The target is ribosomal RNA large subunit methyltransferase H, from bacteria.

Target sequence: MNIKIVVVGKIKEKIYQQRILEYLKWIDQDVKTDLIILKESSGKKLDQKLKPYLHSNNYTICVSEDGKQLSSKQFSEYIFERTQDLTFFIGGPDGHPQVIEKESKSILSLSNLTLPHEMALLVLAEQIFRAISIKKGSKYHR

Starting minibinder: SEKLRKAVDKLLSELKSAAEKKGTKRAAEAYKDAKIILEAALDDDDSDDDIEQVEFLALQHLQKLLQ

This is the structural model for those sequences.
């Protein structure tokens, strides 16, 4: 199983960059994970850049505060019950384009709180690592 | 952006050299993925402000290459 994470907007904070790389390094030991960062733009230009990721054979997941909330254990089950490769979309400062919200296979929430995209990426990376730890029975998750 | 082009070329050259030195199929694949992603940063809207982002992405691929 491979995971793609597609993020709209730059990751500017060095602390977030460092922590994201650490989680991605640990995840990649068990699950190949690609980070794709798209520049902020609007209208059809952004939609055109997103469509190859949306219209792939991967199972597509829109990350939105309005999505379904799962516990960490439920999230681990959600990820690993599928045999398909996964693509997560994290929206930019203006939220997701309508095409991502309407055409993704599911919509998940990391929190009821509104998170900046840099924080949302960090939280997603940590939760994917935690989900792997739960599946493996590792001590990271209590 | 000419500075960004130079930064991408330098990063890819360093990643290619590291992949060749490592000599594994995994390292070669990590370099191929890096090339696709870093070259995609060179578009009509690119600027010198993108240099830090390509450096960040290059570090991710270096991590994959060394595992």
């Amino acid at each position: 199983m491979n995971i793609k994470i597609v993020v709209v907007g730059k990751i500017k904070e060095k602390i977030y960059q460092q922590r994201i790389l650490e989680y991605l390094k640990w995840i990649d030991q068990d699950v190949k994970t690609d980070l794709i960062i798209l520049k902020e733009s609007s209208g059809k230009k952004l939609d055109q850049k997103l469509k190859p990721y949306l219209h792939s054979n991967n199972y597509t997941i829109c990350v939105s505060e309005d999505g379904k909330q799962l516990s960490s254990k439920q999230f681990s089950e959600y990820i690993f019950e599928r045999t398909q490769d996964l693509t997560f979309f994290i929206g930019g400062p203006d939220g997701h384009p309508q095409v991502i919200e309407k055409e993704s296979k599911s919509i998940l929430s990391l929190s009821n709180l509104t998170l900046p995209h840099e924080m949302a990426l960090l939280v997603l990376a940590e939760q994917i690592f935690r989900a792997i730890s739960i599946k493996k029975g590792s001590k990271y998750h209590r | 952006s000419e500075k960004l082009r130079k930064a991408v070329d330098k990063l890819l050259s360093e990643l290619k050299s590291a992949a060749e030195k490592k000599g594994t199929k995994r390292a070669a694949e990590a370099y191929k993925d890096a090339k696709i992603i870093l070259e995609a940063a060179l578009d009509d809207d690119d600027s010198d402000d993108d240099i830090e982002q390509v450096e960040f992405l290059a570090l991710q691929h270096l991590q994959k290459l060394l595992q």

Nothing here has been measured in a lab: the structures and all effects on binding are a model's predictions.

Q: What does L57Y do? Leu57, on the binder's third helix, rests against the target's Ile37.

A: Computed binding goes down sharply, and leucine stays. The model cannot place this variant with confidence, so there are no new contacts to read. One plausible explanation is that the space beside the target's strand is too tight for a bulky ring with a polar tip.

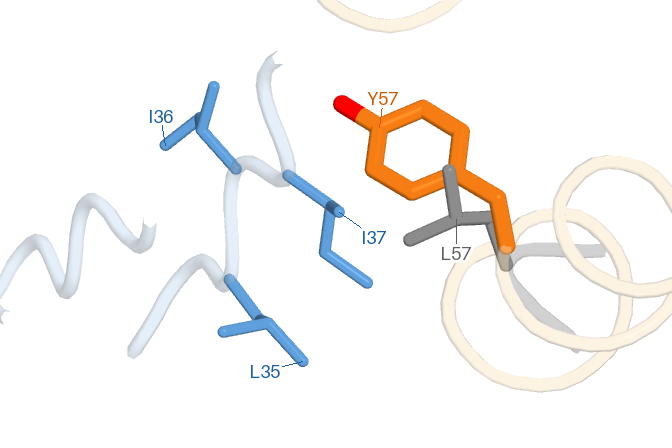
L57Y beside target Leu35, Ile36 and Ile37, with the old side chain in gray, the new one in orange and target residues in blue. Only one of the repeated predictions is pictured each time, with dashes for its possible hydrogen bonds; only those that persist from model to model count as bonds in the text.

Q: How about Q60Y, one turn along the helix? Gln60 touches target Leu21 and Leu24 and hydrogen-bonds to the backbone of Thr33.

A: It ranks far better and becomes the working design. Tyr60 keeps those contacts and adds both packing and a backbone hydrogen bond with target Leu35. Reaching this strand while covering the leucines probably explains the gain, which comes even though binder Arg26 and Asp33 lose their salt bridges.

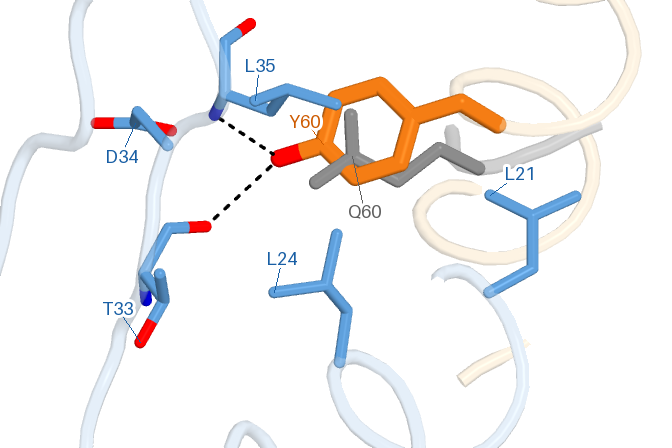
Q60Y among target Leu21, Leu24, Thr33, Asp34 and Leu35.

Q: In the binder's loop, Asp45 forms a salt bridge with target Lys45. What happens with D45F?

A: Computed binding is about the same, so the replacement is dropped. The ring lies against target Lys10, Ile37 and Lys39, and binder Asp44 gains contacts. These gains may just offset the loss of the old salt bridge and of the one between binder Asp43 and target Lys39.

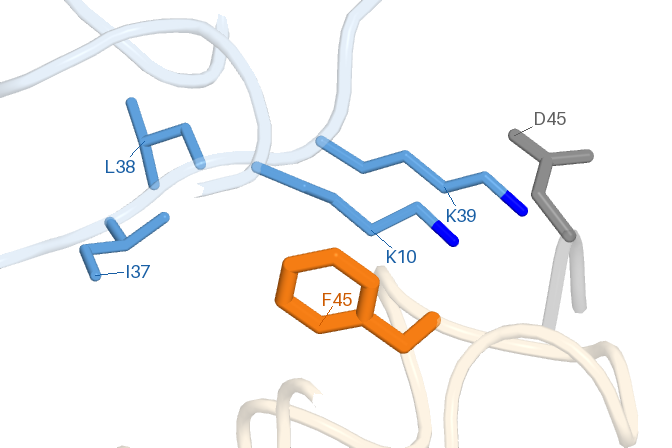
D45F near target Lys10, Ile37 and Lys39, with the old binder laid onto the new pose.

Q: What comes of pairing D46P with L59K? Asp46 in the loop only grazes target Lys39, and Leu59 on the third helix only grazes target Leu21.

A: The pair ranks better, and both are carried forward. Neither new residue makes more contact, but the loop shifts. Binder Asp44 and Asp45 now hydrogen-bond to target Lys39 through their backbones, and Asp44 pairs with target Lys49, while binder Asp43 and Asp45 each give up a salt bridge. Proline may settle the loop into a useful shape, though this round cannot divide the credit.

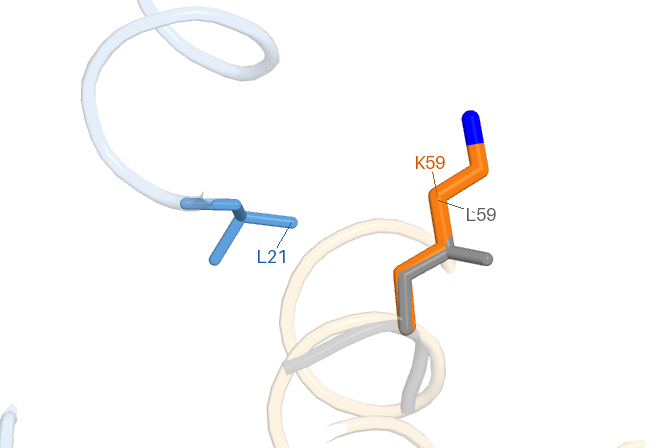
L59K next to target Leu21.

Q: At the binder's C-terminus, Gln67 hydrogen-bonds to the backbone of target Lys25. How does Q67H fare?

A: The ranking hardly moves, and glutamine remains. Histidine leans on target Asp28 and Gln29 instead, apparently an even trade at the edge of the interface.

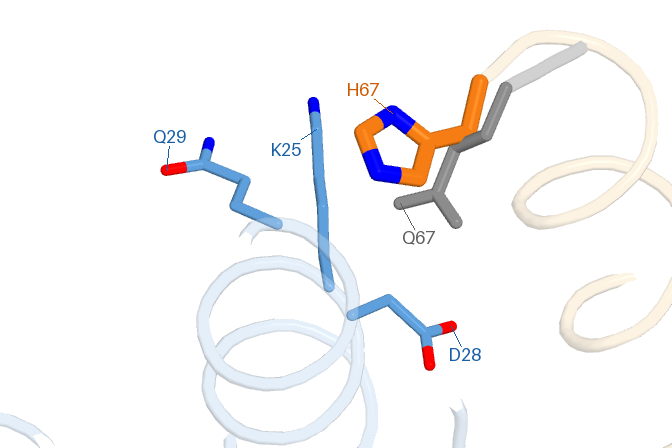
Q67H with target Lys25, Asp28 and Gln29.

Q: What is the effect of P46V, given that the binder's Pro46 just brushes target Lys39?

A: The variant ranks far worse, so proline is kept. Valine has just as little contact, but the backbone hydrogen bonds from binder Asp44 to target Lys39 and from binder Asp49 to target Lys10 disappear. This suggests that position 46 acts through loop shape, with proline's constrained backbone positioning its neighbors in a way that branched valine does not.

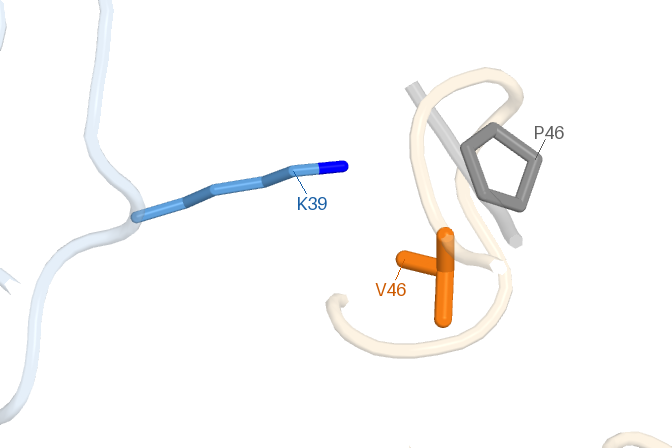
P46V near target Lys39.

Q: Binder Asp49, early in the third helix, uses its backbone to hydrogen-bond with target Lys10. What does D49S change?

A: Computed binding holds steady, and the working design keeps aspartate. Serine preserves the backbone bond and adds a side-chain bond to the same lysine, which may be worth about as much as the negative charge it removes.

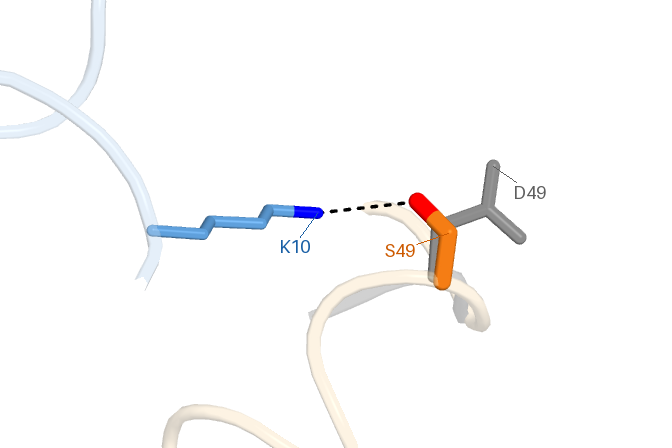
D49S beside target Lys10.

Q: The binder's own Ile37, on its second helix, has no lasting contact with the target. Where does I37Q land?

A: Computed binding goes up, and Gln37 joins the working design. It hydrogen-bonds to the backbone of target Leu35 and rests on Ile36. Elsewhere, binder Arg26 regains its salt bridge with target Asp28, and binder Asp33 comes near the like-charged target Asp34. The gain could come from the new contacts, or simply from removing a branched, greasy side chain near the strand's polar backbone.

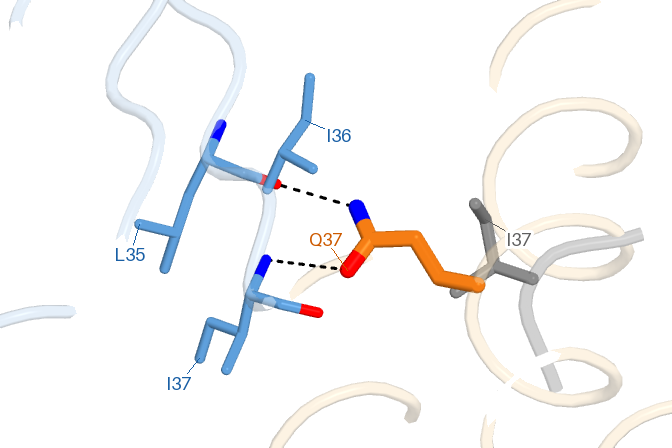
I37Q alongside target Leu35, Ile36 and Ile37.

Q: What if Q37A and D45E are made together? Gln37 has those contacts with target Leu35 and Ile36, while the backbone of binder Asp45 bonds to target Lys39.

A: The pair ranks about level and is not adopted. Glu45 keeps the backbone bond, whereas Ala37 loses touch with the strand and binder Arg26 loses its salt bridge. Unless glutamate is compensating, the previous gain may owe as much to removing isoleucine as to adding glutamine.

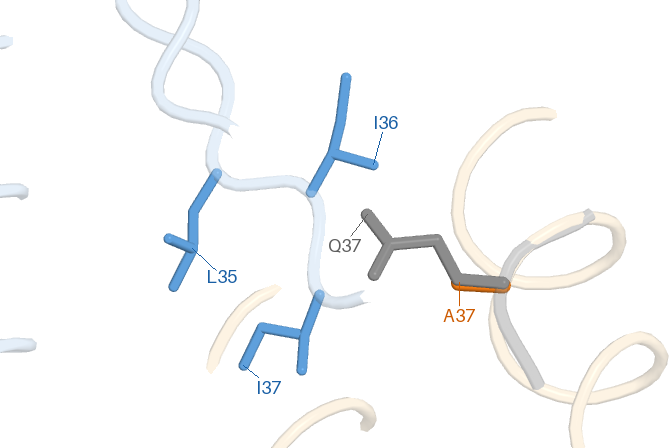
Q37A facing target Leu35, Ile36 and Ile37.

Q: Glu52, on the binder's third helix, is at the fringe of target Lys14 and Gln17. How does E52D compare?

A: There is no real change in computed binding, and Glu52 stays. Aspartate makes the same faint contacts with the same charge, so side-chain length seems unimportant here.

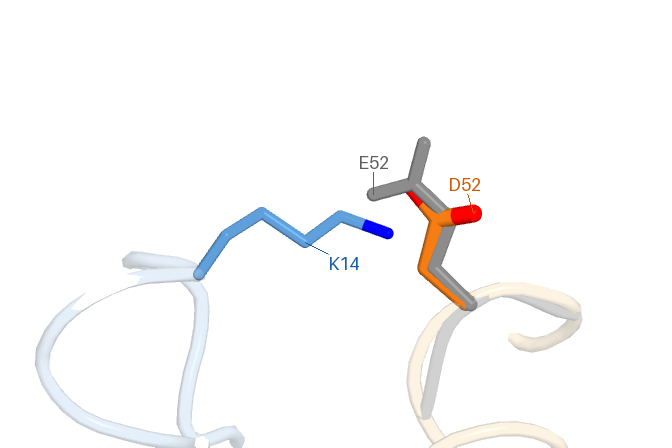
E52D near target Lys14.

Q: And E52K, which reverses the charge of that glutamate near target Lys14 and Gln17?

A: This one ranks worse and is set aside. Lys52 still skims target Gln17 but no longer Lys14, and binder Asp45 loses its backbone bond to target Lys39. Repulsion from this lysine-rich surface is a likely cause, since charges can act without close contact.

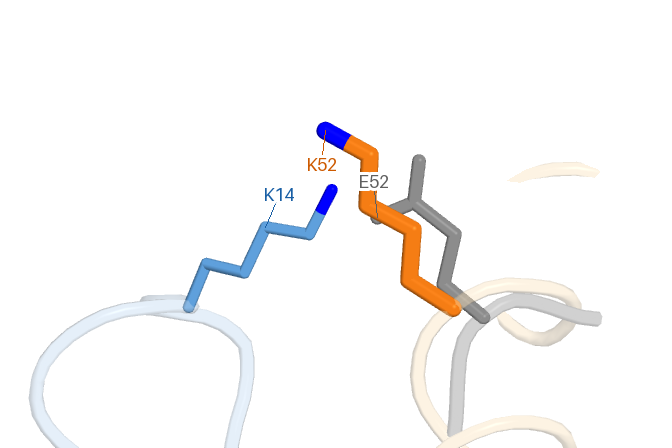
E52K near target Lys14.

Q: Ala41, on the binder's second helix, scarcely reaches target Lys39. What follows from A41W?

A: Computed binding goes up, and the working design takes the tryptophan. Trp41 lies against target Lys10, Ile37 and Lys39 and hydrogen-bonds to the backbone of that isoleucine, although binder Phe56 loses contact with target Leu35. The indole probably fills space that alanine leaves empty: its flat face suits the hydrocarbon stems of lysines, and its NH suits a backbone carbonyl.

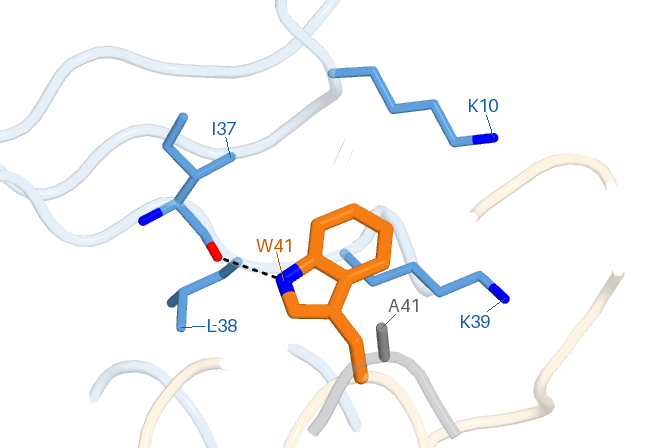
A41W with target Lys10, Ile37, Leu38 and Lys39.

Q: How do F56W and Y60K work in combination? Phe56, on the third helix, sits on target Ile11, Gln17, Leu21 and Ile37. Tyr60 covers target Leu21, Leu24 and Leu35 and bonds to the backbones of Thr33 and Leu35.

A: They rank roughly even with the working design, and neither is kept. Trp56 adds packing with target Ile20 and Leu35 and a bond to the Gln17 backbone. Lys60 still touches target Leu21 and Leu24, still bonds to the Leu35 backbone, and forms a salt bridge with Asp34. Binder Gln37 trades its bonds to the strand backbone for one to target Asp34. Lysine may do much of tyrosine's job, or gains at 56 may mask losses at 60.

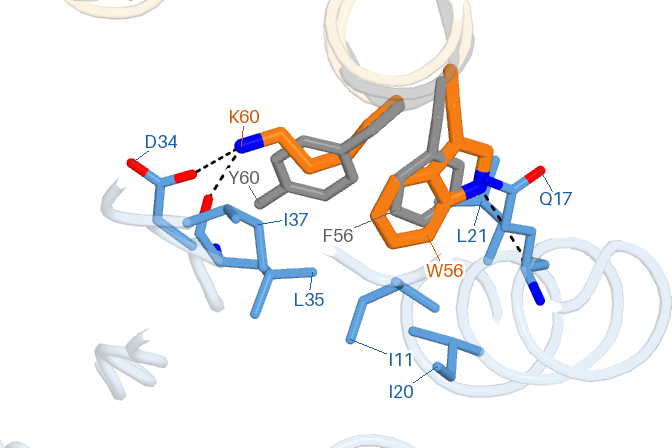
F56W and Y60K among target Ile11, Gln17, Ile20, Leu21, Asp34, Leu35 and Ile37.

Q: Neither Glu29 on the binder's second helix nor Glu55 on its third is in steady contact with the target. What do E29D and E55H do?

A: Computed binding stays about where it is, and both glutamates remain. The new residues do not engage the target either, which is probably why. Binder Lys59 settles onto target Leu21, while binder Gln37 slips off target Ile36.

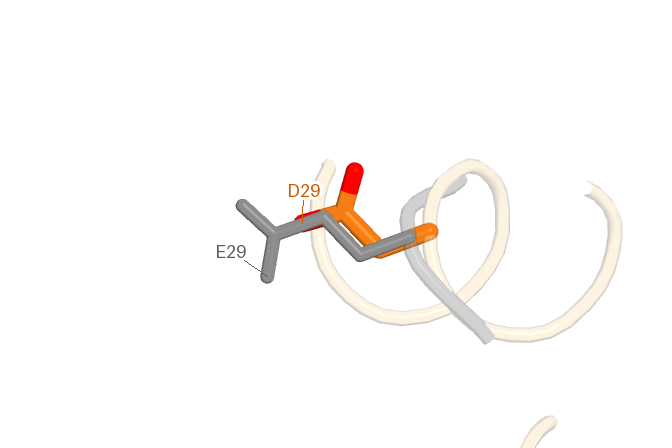
E29D, with no target residue close enough to draw.

Q: Lys64, late in the binder's third helix, forms a salt bridge with target Asp34 and bonds to the Thr33 backbone. What about K64Q?

A: The ranking is much the same, so lysine stays. Glutamine keeps the backbone bond and exchanges the salt bridge for a hydrogen bond to target Asp28, while binder Asp50 and Phe56 pick up some packing. A long hydrogen-bond donor appears sufficient here, charged or not.

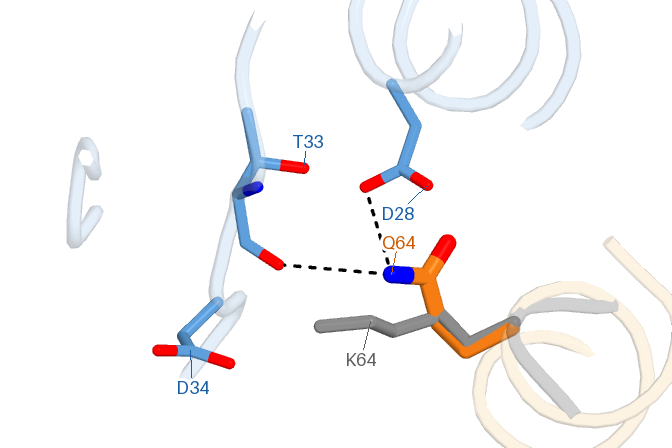
K64Q with target Asp28, Thr33 and Asp34.

Q: How does F56L turn out, where the binder's ring meets target Ile11, Gln17, Leu21 and Ile37?

A: Computed binding is essentially unchanged, and Phe56 is retained. Leucine reaches all of these but Ile37, and binder Lys59 moves against target Leu21. The patch seems to need hydrophobic cover more than an aromatic ring in particular.

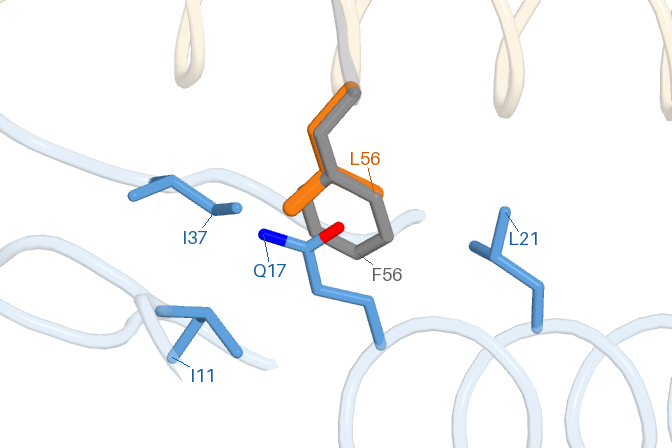
F56L among target Ile11, Gln17, Leu21 and Ile37.

Q: What results from D50P with K59M? On the third helix, Asp50 forms salt bridges with target Lys10 and Lys39, and Lys59 has only glancing contact with target Leu21.

A: Computed binding goes down a long way, and both are discarded. Met59 does pack against target Leu21, but Pro50 hardly reaches target Lys10. Binder Asp43 and Asp48 pick up salt bridges, while Gln37 and Asp44 lose polar contacts. Losing a well-placed charge and putting proline in a helix are the likelier causes, although neither replacement is tested alone.

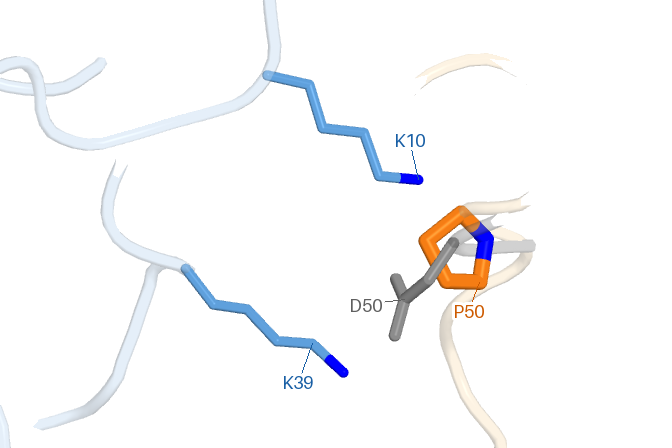
D50P beside target Lys10 and Lys39.

Q: How does E52D fare with Trp41 in place? Binder Glu52 now only skims target Lys14.

A: It again ranks about the same and is not taken up. Aspartate keeps the faint contact, and binder Gln37 comes off target Ile36. This fits the idea that charge matters more than length at position 52.

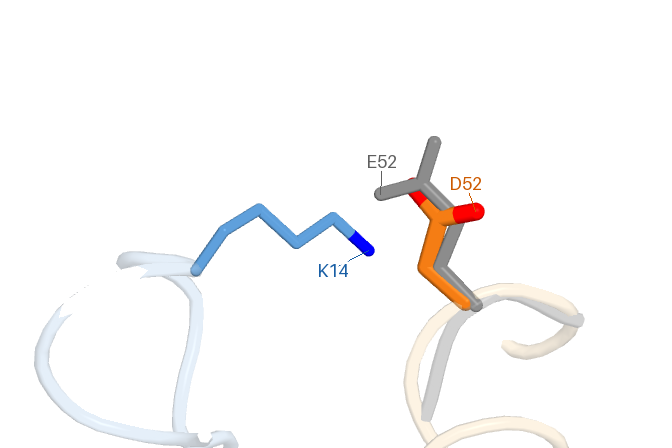
E52D beside target Lys14.

Q: What does D45N do in the loop, where the backbone of binder Asp45 bonds to target Lys39?

A: Computed binding is level, and aspartate stays. Asparagine makes the same bond, presumably because a backbone interaction depends little on the side chain's charge.

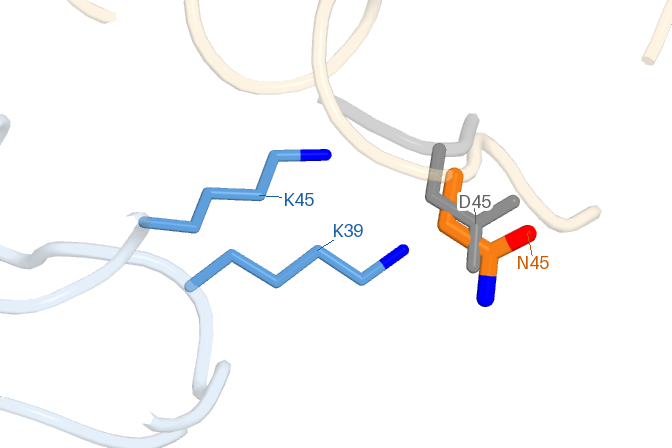
D45N with target Lys39 and Lys45.

The best design of the series carries Q60Y, D46P, L59K, I37Q and A41W. It ranks far better than the start, and its interface is predicted with confidence.

Its sequence: SEKLRKAVDKLLSELKSAAEKKGTKRAAEAYKDAKIQLEAWLDDDPSDDDIEQVEFLAKYHLQKLLQ

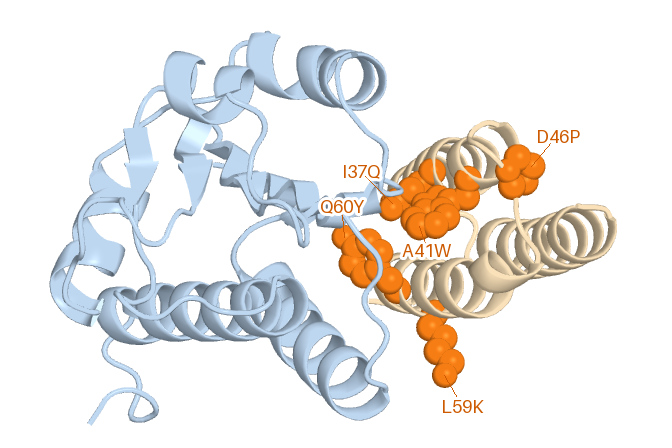
The whole final complex, with the target in pale blue, the binder in pale orange and side chains that differ from the start as orange spheres.

The predictions favor a binder that covers the target's hydrophobic patch around Ile11, Leu21, Leu24, Leu35 and Ile37 while hydrogen-bonding to the strand backbone from Thr33 to Ile37. Binder Tyr60 and Trp41 combine packing with such bonds, and each raises computed binding as a single replacement. Nearby, the binder does well with a compact leucine at 57, a hydrophobic residue at 56 and glutamine in preference to isoleucine at 37. Its Gln53, Gln63 and a long donor at 64 add further bonds to the target's backbone.

Toward target Lys10, Lys39, Lys45 and Lys49, the predictions favor an acidic, well-shaped stretch of binder, with Asp44 and Asp50 making salt bridges and proline at 46. Binder positions 45, 49 and 67 tolerate the replacements tried. The changes that lower computed binding, and are best avoided, are tyrosine at 57, valine at 46, lysine at 52, and proline at 50, at least when paired with methionine at 59.